User: Here is the target, a DUF1893 domain-containing protein from Entotheonella: MNESTLTMLRDGVPIFTSYGNWLHPLFELEDYLAEHPVQPEHLVLQDKIIGKAAALLINRLEFRTVKVGILSRPGEVVLKSHGIDYTYGQIVTWQDTYRKLALNYDRLPEIRKGGHV

And the starting antibody Fv: VH: EVQLQESGPSLVKPSQTLSLTCSVTGDSITSRYWSWIRKFPGNKLEYMGYIKYSGSAYYHPSLKSRISITRDTSKNQYYLQLNSVTTEDTATYYCARYRKGYWGQGTSVTVSS VL: DIVLTQSPATLSVTPGDSVSLSCRASQSVLGFLHWYQQKSHESPRLLIKYASTLLSGIPSRFSGSGSGTDFTLSINSVETEDFGMYFCQQTMGKPWTFGGGTKLEIK

Structure prediction before any mutation:
């Protein structure tokens, strides 16, 4: 069964959906937000897997509520530090998140230690 | 089809204010973000800033003290104002649709006494 | 500011050659790297967004690759209409910045 990797919901109704891998769903969403005047802080973002890079991008896009399938601990640190409300199905270490993303997606981006991303 | 057209003076004296207009056709300026970019002699590009559909703007930090980007929704136009210009502001100025690759033709502005 | 360094500054080729243009960022921009073309007396045109996504209407001989700090624009079998300036742009960190450009010229 082919499920979406990222969905943006207004009052439980999907208004944006992506099936892309890695960070591409968030790139697609950034393009969508530039063309559609919506208020991300009032919407719910549902994402299949969130690591550190995805969490930083979610904050960049100004989302305040996220529902996650698999959340990494570094991703959780980012969500917490920016005051983003979140729920998750499973939480994993960075090593576990990398392995799961490599099995389900091509690869994680390399995240520089101490960088602003 | 979305079209952007810059207009304004081609020559401005140092210490004066540069004022440019971007006229937009084929789209409403209130539902998008709109940008100003300039290209210096020598092919260096600088992203000057943009105006959001809310009317608020982002400005490049080095320009923040002297730049203003505004709009007139009834004319479907947005504007660049750059105060206290110097010869270093000599450039081709482009208006552009934020993140979409729709640029105006550009207008050459020379700052010279 | 995130500095983008493009190389080479000039690339002289014969139509039909395949070429690669480099853009290197001073720090990670993840995939927030875009490529523009500017022909003589024309405005810049967006070719590729987010490192590898080709815009509608851009010939398939253009492709982009890379993530993080190292990015490549490739042109498979250059055509005479491809000569001009190529710029990379990052939108990861404000202020958004452009590379210095690569001039693709006929040999």
């Amino acid at each position: 069964m082919n499920e979406s990797t990222l969905t943006m919901l207004r009052d439980g109704v999907p208004i944006f959906t992506s099936y892309g891998n890695w960070l591409h769903p968030l790139f697609e969403l950034e393009d969508y937000l530039a063309e559609h005047p919506v208020q991300p802080e009032h919407l719910v973002l549902q994402d299949k897997i969130i690591g550190k890079a995805a969490a930083l991008l979610i904050n960049r896009l100004e989302f305040r509520t996220v529902k996650v399938g698999i959340l990494s601990r570094p991703g959780e640190v980012v969500l917490k530090s920016h005051g983003i409300d979140y729920t998750y199905g499973q939480i994993v270490t960075w090593q576990d998140t990398y392995r799961k993303l490599a099995l389900n997606y091509d690869r994680l981006p390399e995240i520089r230690k101490g960088g602003h991303v | 089809e979305v079209q952007l057209q810059e207009s304004g003076p081609s020559l401005v004296k140092p210490s004066q204010t540069l004022s440019l207009t971007c006229s937009v056709t084929g789209d409403s300026i209130t539902s998008r973000y709109w940008s100003w970019i300039r290209k210096f002699p020598g092919n260096k590009l600088e992203y000057m800033g943009y105006i959001k559909y809310s009317g608020s703007a982002y400005y490049h930090p080095s320009l923040k003290s002297r730049i203003s980007i505004t709009r007139d929704t009834s004319k479907n136009q947005y504007y660049l104002q750059l105060n206290s210009v110097t010869t270093e502001d000599t450039a081709t100025y482009y208006c552009a649709r934020y993140r979409k690759g729709y640029w105006g033709q550009g207008t050459s502005v020379t700052v010279s006494s | 500011d995130i500095v983008l360094t493009q190389s080479p500054a000039t690339l002289s080729v014969t139509p039909g050659d395949s070429v690669s243009l480099s853009c290197r960022a001073s720090q990670s921009v993840l995939g927030f790297l875009h490529w523009y073309q500017q022909k003589s007396h024309e405005s810049p045109r967006l070719l590729i967004k987010y490192a590898s996504t080709l815009l509608s209407g851009i010939p398939s001989r253009f492709s982009g690759s890379g993530s993080g700090t190292d990015f490549t624009l490739s042109i498979n079998s250059v055509e005479t209409e491809d000569f001009g300036m190529y710029f990379c742009q990052q939108t990861m960190g404000k202020p958004w910045t452009f590379g210095g450009g690569t001039k693709l010229e006929i040999k």

Where does it sit?

Expert: On a mostly helical site. VH meets the target's acidic E30, D31 and E35, along with A34 and the loop at P37. VL covers hydrophobic F27, A53 and L57, and also reaches E30, D31 and R60. Numbering is sequential along each chain, and residues without a VH or VL label are the target's. All structures and binding outcomes here are computed, with no experiment behind them.

User: Describe how the VL G31→D + VL F32→G candidate binds compared with the starting parent.

Expert: It is predicted to bind far more weakly, with no reliable pose. In CDR-L1, VL G31 grazes F27, while VL F32 rests against F27, L57 and R60. Adding a charge or removing the ring could be responsible.

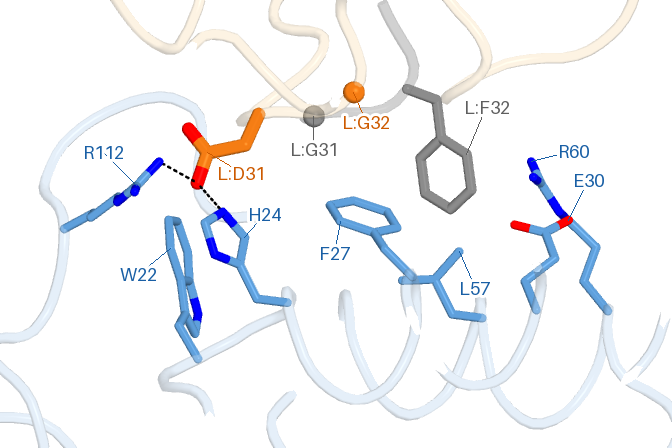
VL G31→D + VL F32→G near F27, L57 and R60, with old side chains gray, new ones orange and target residues blue. These views use one predicted model apiece and draw its polar contacts as dashes; only those that persist from model to model count as bonds in the text.

User: Is VH R32→W + VL Y50→H worse at binding than the parent?

Expert: Yes, far worse in the prediction, and no dependable pose emerges. VH R32 in CDR-H1 salt-bridges E35, which tryptophan cannot do. VL Y50 in CDR-L2 lies against F27 and hydrogen-bonds to E30 and D31, which the shorter histidine may not reach.

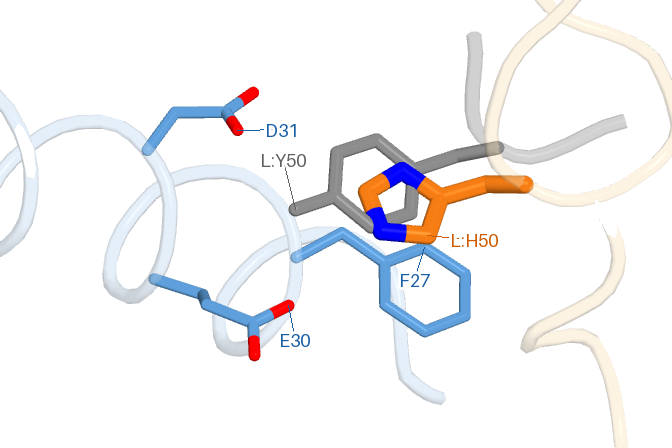
VL Y50→H with F27, E30 and D31.

User: Tell me whether VH S31→K affects binding.

Expert: It doesn't appear to in the model. This CDR-H1 serine skims E35 and P37, and lysine only brushes the same stretch. VH R32 loses its salt bridge at no evident cost.

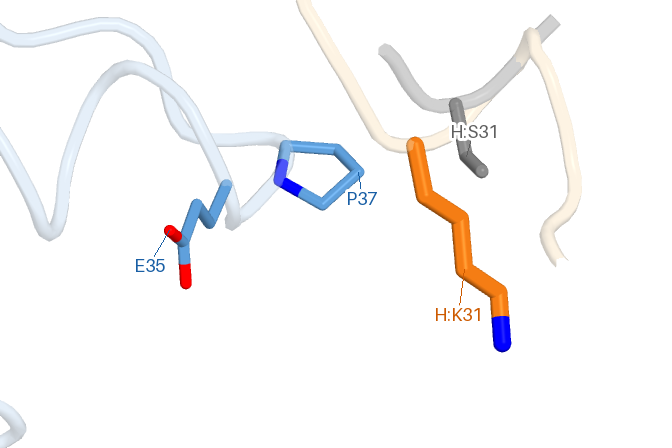
VH S31→K with E35 and P37.

User: Is binding worse or better with VL G31→M?

Expert: Predicted to be much worse, with no trustworthy pose. Replacing the glycine beside F27 is enough by itself, suggesting that space is tight or the loop needs glycine's backbone freedom.

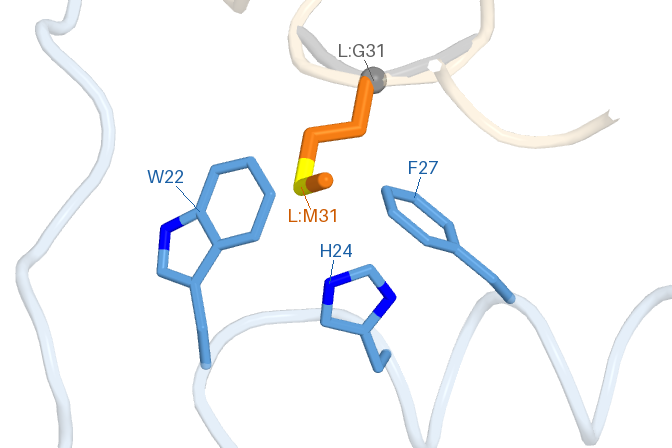
VL G31→M laid onto the parent's pose, with W22, H24 and F27.

User: How does VL F32→Y bind compared with the parent?

Expert: More tightly, by prediction, so it becomes the parent. The ring still meets F27, L57 and R60, and tyrosine adds hydrogen bonds to E30 and R60. A hydroxyl plausibly suits this border between hydrophobic and charged surface.

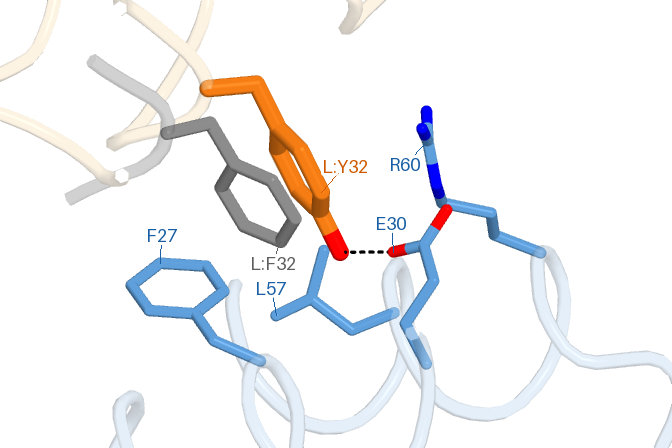
VL F32→Y with F27, E30, L57 and R60.

User: Is VL Y32→V worse than that parent?

Expert: No, it's predicted to be better, and valine is carried forward. It touches only R60, giving up tyrosine's hydrogen bonds and wider packing. Meanwhile VL M92 reaches L57, VH R32 regains its E35 salt bridge, and VL Y50 trades D31 for a hydrogen bond to E30. The smaller residue may let its neighbors settle, though the contacts don't fully explain the gain.

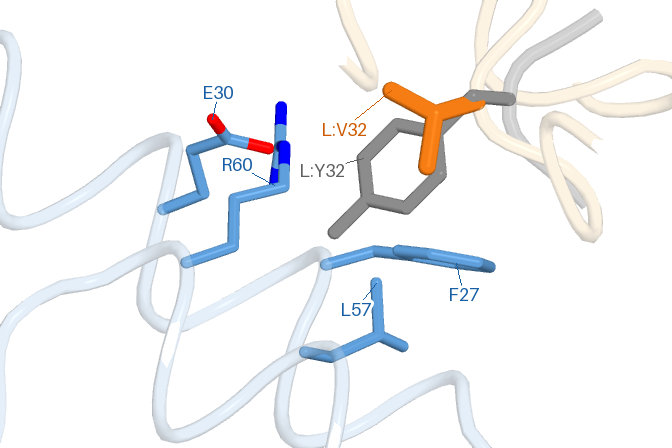
VL Y32→V with F27, E30, L57 and R60.

User: Does VL M92→F affect binding?

Expert: It seems to: modelled binding weakens. This CDR-L3 methionine lies against L57 and R60. Phenylalanine keeps the backbone hydrogen bond to R60 but meets F27 and L108 instead, in a shifted pose where VL L30 leaves A53. A flexible chain probably fits here better than a rigid ring.

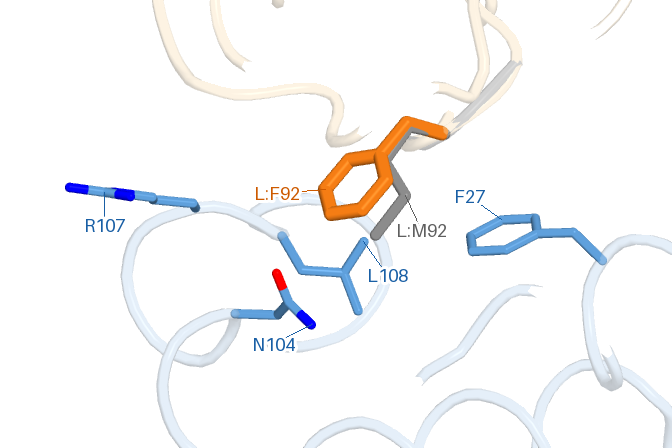
VL M92→F with F27, R107 and L108, the parent laid onto the new pose.

User: Is binding worse or better with VH S31→G?

Expert: Neither; the prediction is about the same, and serine stays. Its slight contact with E35 and P37 becomes equally slight contact with A34 and E35, so the side chain seems to contribute little.

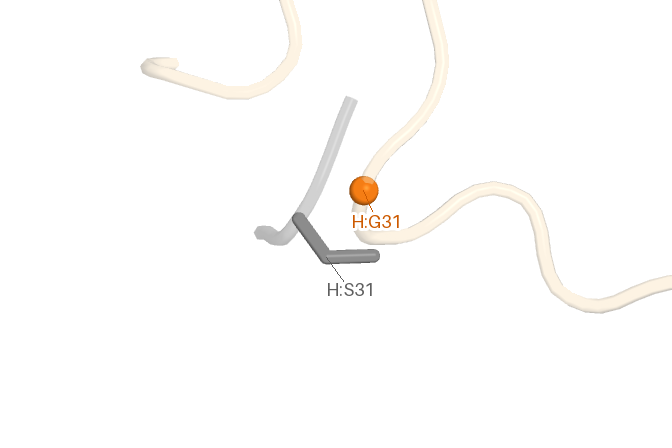
VH S31→G, with no target residue close enough to draw.

User: Describe how VH R97→S + VH Y98→L binds relative to the parent.

Expert: It is expected to bind much as the parent does, so it isn't kept. These CDR-H3 positions lose a salt bridge to E35 and packing against A34, and neither replacement makes lasting contact. VH Y33 moves against A34, perhaps compensating.

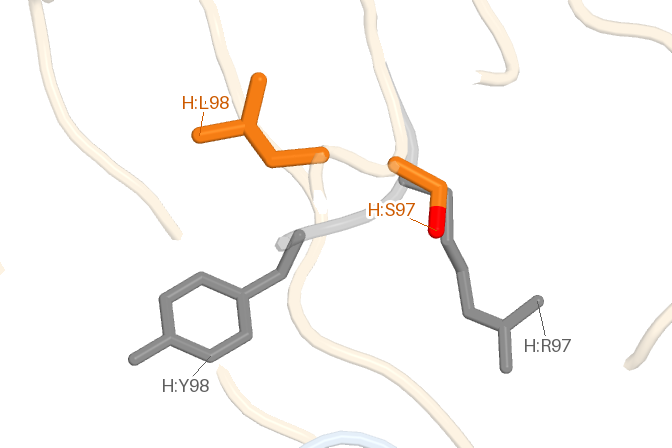
VH R97→S + VH Y98→L, the parent laid onto the new pose, with no target residue close enough to draw.

User: Is VL G31→R worse than the parent?

Expert: Yes, the model makes it far worse. Where glycine grazed F27, arginine leans on H24. The pose shifts, and VL L30 loses A53 and L57. Acidic, hydrophobic and basic replacements have now all accompanied large losses, pointing to size or backbone shape more than charge.

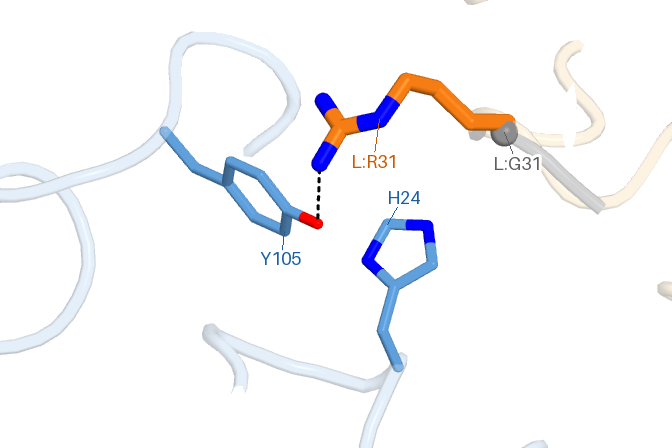
VL G31→R with H24 and Y105, the parent laid onto the new pose.

User: Tell me whether VH R32→Y + VL Y50→I affects binding.

Expert: It seems to: predicted binding drops sharply, leaving no convincing pose. In the parent, VH R32 salt-bridges E35, while VL Y50 touches F27 and hydrogen-bonds to E30. Tyrosine lacks the former's charge, and isoleucine the latter's ring and hydroxyl. Their effects can't be separated.

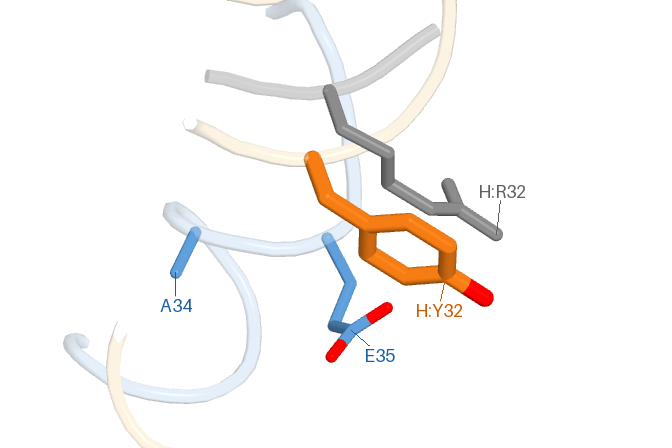
VH R32→Y laid onto the parent's pose, with A34 and E35.

User: Is binding worse or better with VH K100→N?

Expert: Neither, as computed. The CDR-H3 lysine lies along E35 and salt-bridges it, whereas asparagine hardly reaches it. With other basic residues serving E35, this bridge may be redundant.

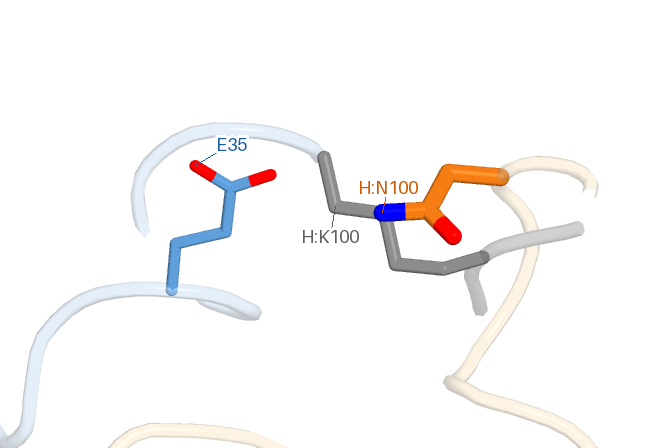
VH K100→N with E35.

User: How does VH R32→G + VH K100→H compare with the parent?

Expert: Its predicted binding is about the same, and the parent stays. Both salt bridges to E35 go, but glycine makes a backbone hydrogen bond with A34, and histidine hydrogen-bonds to E35. So VH R32 looks dispensable. Its earlier pairings may have suffered from losing VL Y50, or from a bulky ring at VH 32.

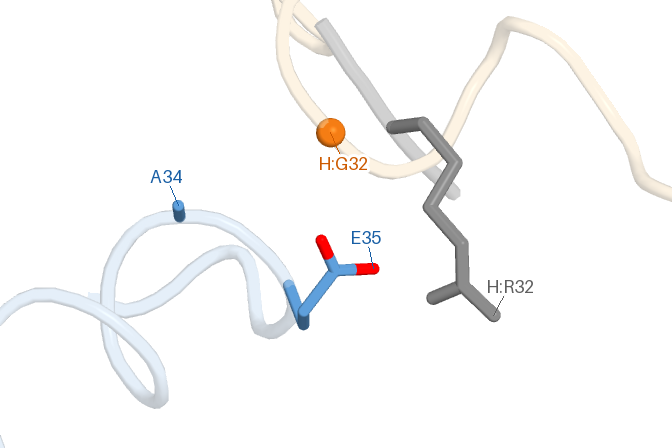
VH R32→G with A34 and E35.

User: Is VH R97→N + VL V32→D worse at binding?

Expert: Yes, it's predicted to be far worse, with no reliable pose. In the parent, VH R97 bridges to E35 and VL V32 rests against R60. Losing the arginine was tolerated earlier, so aspartate is the likelier cause. Although R60 is positive, the new charge would also sit near acidic E30 and hydrophobic F27 and L57.

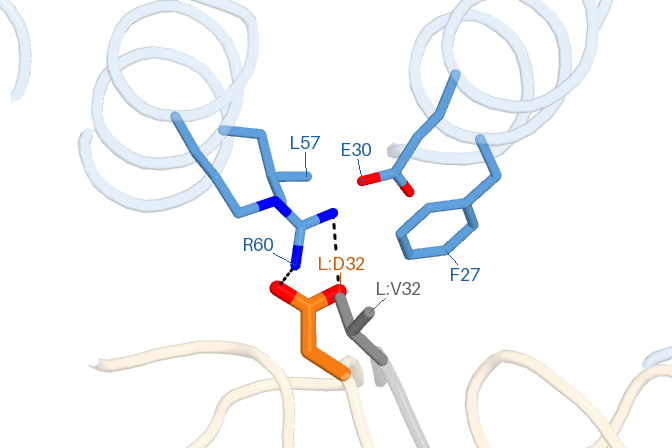
VL V32→D with F27, E30, L57 and R60.

User: Does VH S31→R affect binding?

Expert: Not noticeably in the prediction, so serine remains. Arginine only grazes E35, much as serine does, and forms no salt bridge. The position seems too peripheral for charge to help.

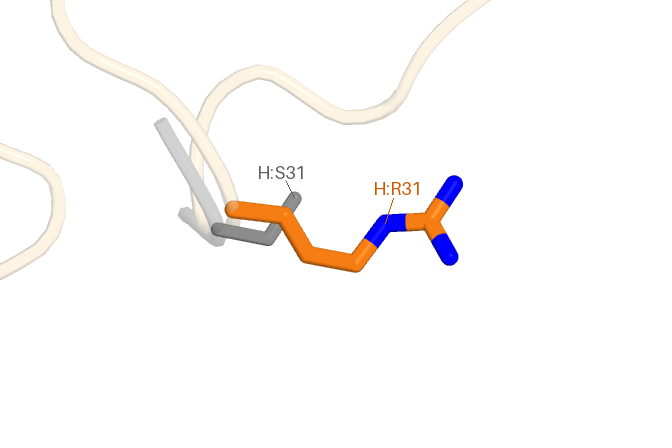
VH S31→R, the parent laid onto the new pose, with no target residue close enough to draw.

User: Is binding worse or better with VH R99→P + VL L30→I?

Expert: Better, by prediction, and both substitutions are kept. In CDR-L1, isoleucine retains leucine's contacts with A53 and L57 and adds L56. In CDR-H3, VH R99 salt-bridged E30 and D31 but sat near the like charge of R60; proline makes no lasting contact. VL Y50 now lies against E30 and regains its hydrogen bond to D31. Fuller hydrophobic packing or relieved repulsion could explain the gain, but neither substitution is tested alone.

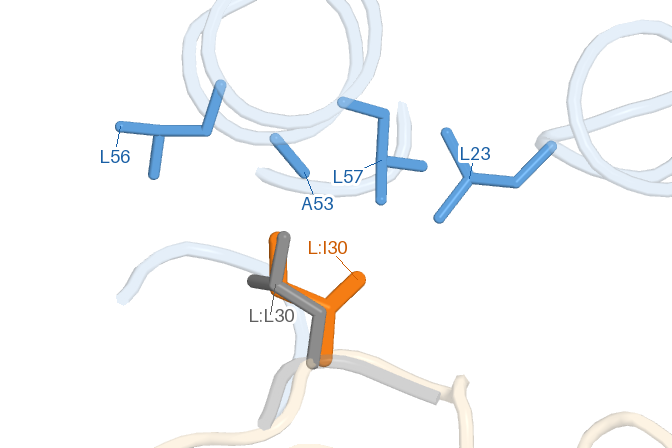
VL L30→I with L23, A53, L56 and L57.

User: Which design is best overall?

Expert: That candidate, which differs from the start by VH R99→P + VL L30→I + VL F32→V. It is predicted to bind far better than the start, with a confidently modelled interface.

Its sequence is: VH: EVQLQESGPSLVKPSQTLSLTCSVTGDSITSRYWSWIRKFPGNKLEYMGYIKYSGSAYYHPSLKSRISITRDTSKNQYYLQLNSVTTEDTATYYCARYPKGYWGQGTSVTVSS VL: DIVLTQSPATLSVTPGDSVSLSCRASQSVIGVLHWYQQKSHESPRLLIKYASTLLSGIPSRFSGSGSGTDFTLSINSVETEDFGMYFCQQTMGKPWTFGGGTKLEIK

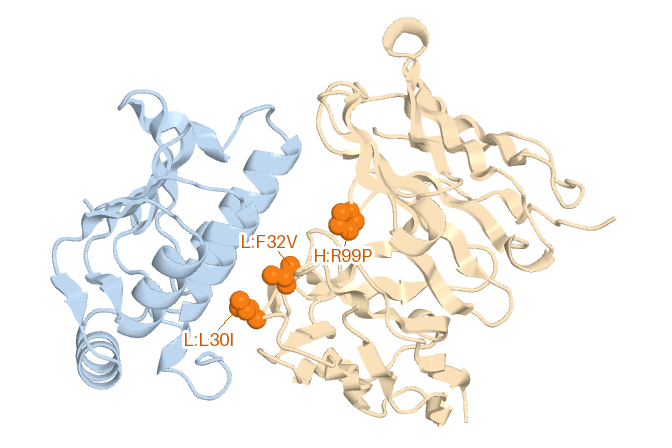
The whole final complex, with the target pale blue, the binder pale orange and side chains that differ from the start as orange spheres.

User: What does this target want from a binder?

Expert: The predictions favor a close fit by VL: glycine at VL 31, valine over an aromatic at VL 32 beside R60, and methionine over phenylalanine at VL 92 against L57 and R60. The backbones of VL T91 and VL M92 hydrogen-bond to R60. An aliphatic side chain at VL 30 covers A53, L56 and L57. VL Y50 spans F27, E30 and D31 and looks worth keeping, though it is never changed alone.

VH adds packing around A34, E35 and P37 and is more forgiving. VH 31 accepts small or basic residues, individual salt bridges to E35 appear expendable, and VH 99 can be proline, at least alongside VL I30. The predictions argue against a side chain at VL 31, a phenylalanine at VL 92 and, less certainly, an acid at VL 32.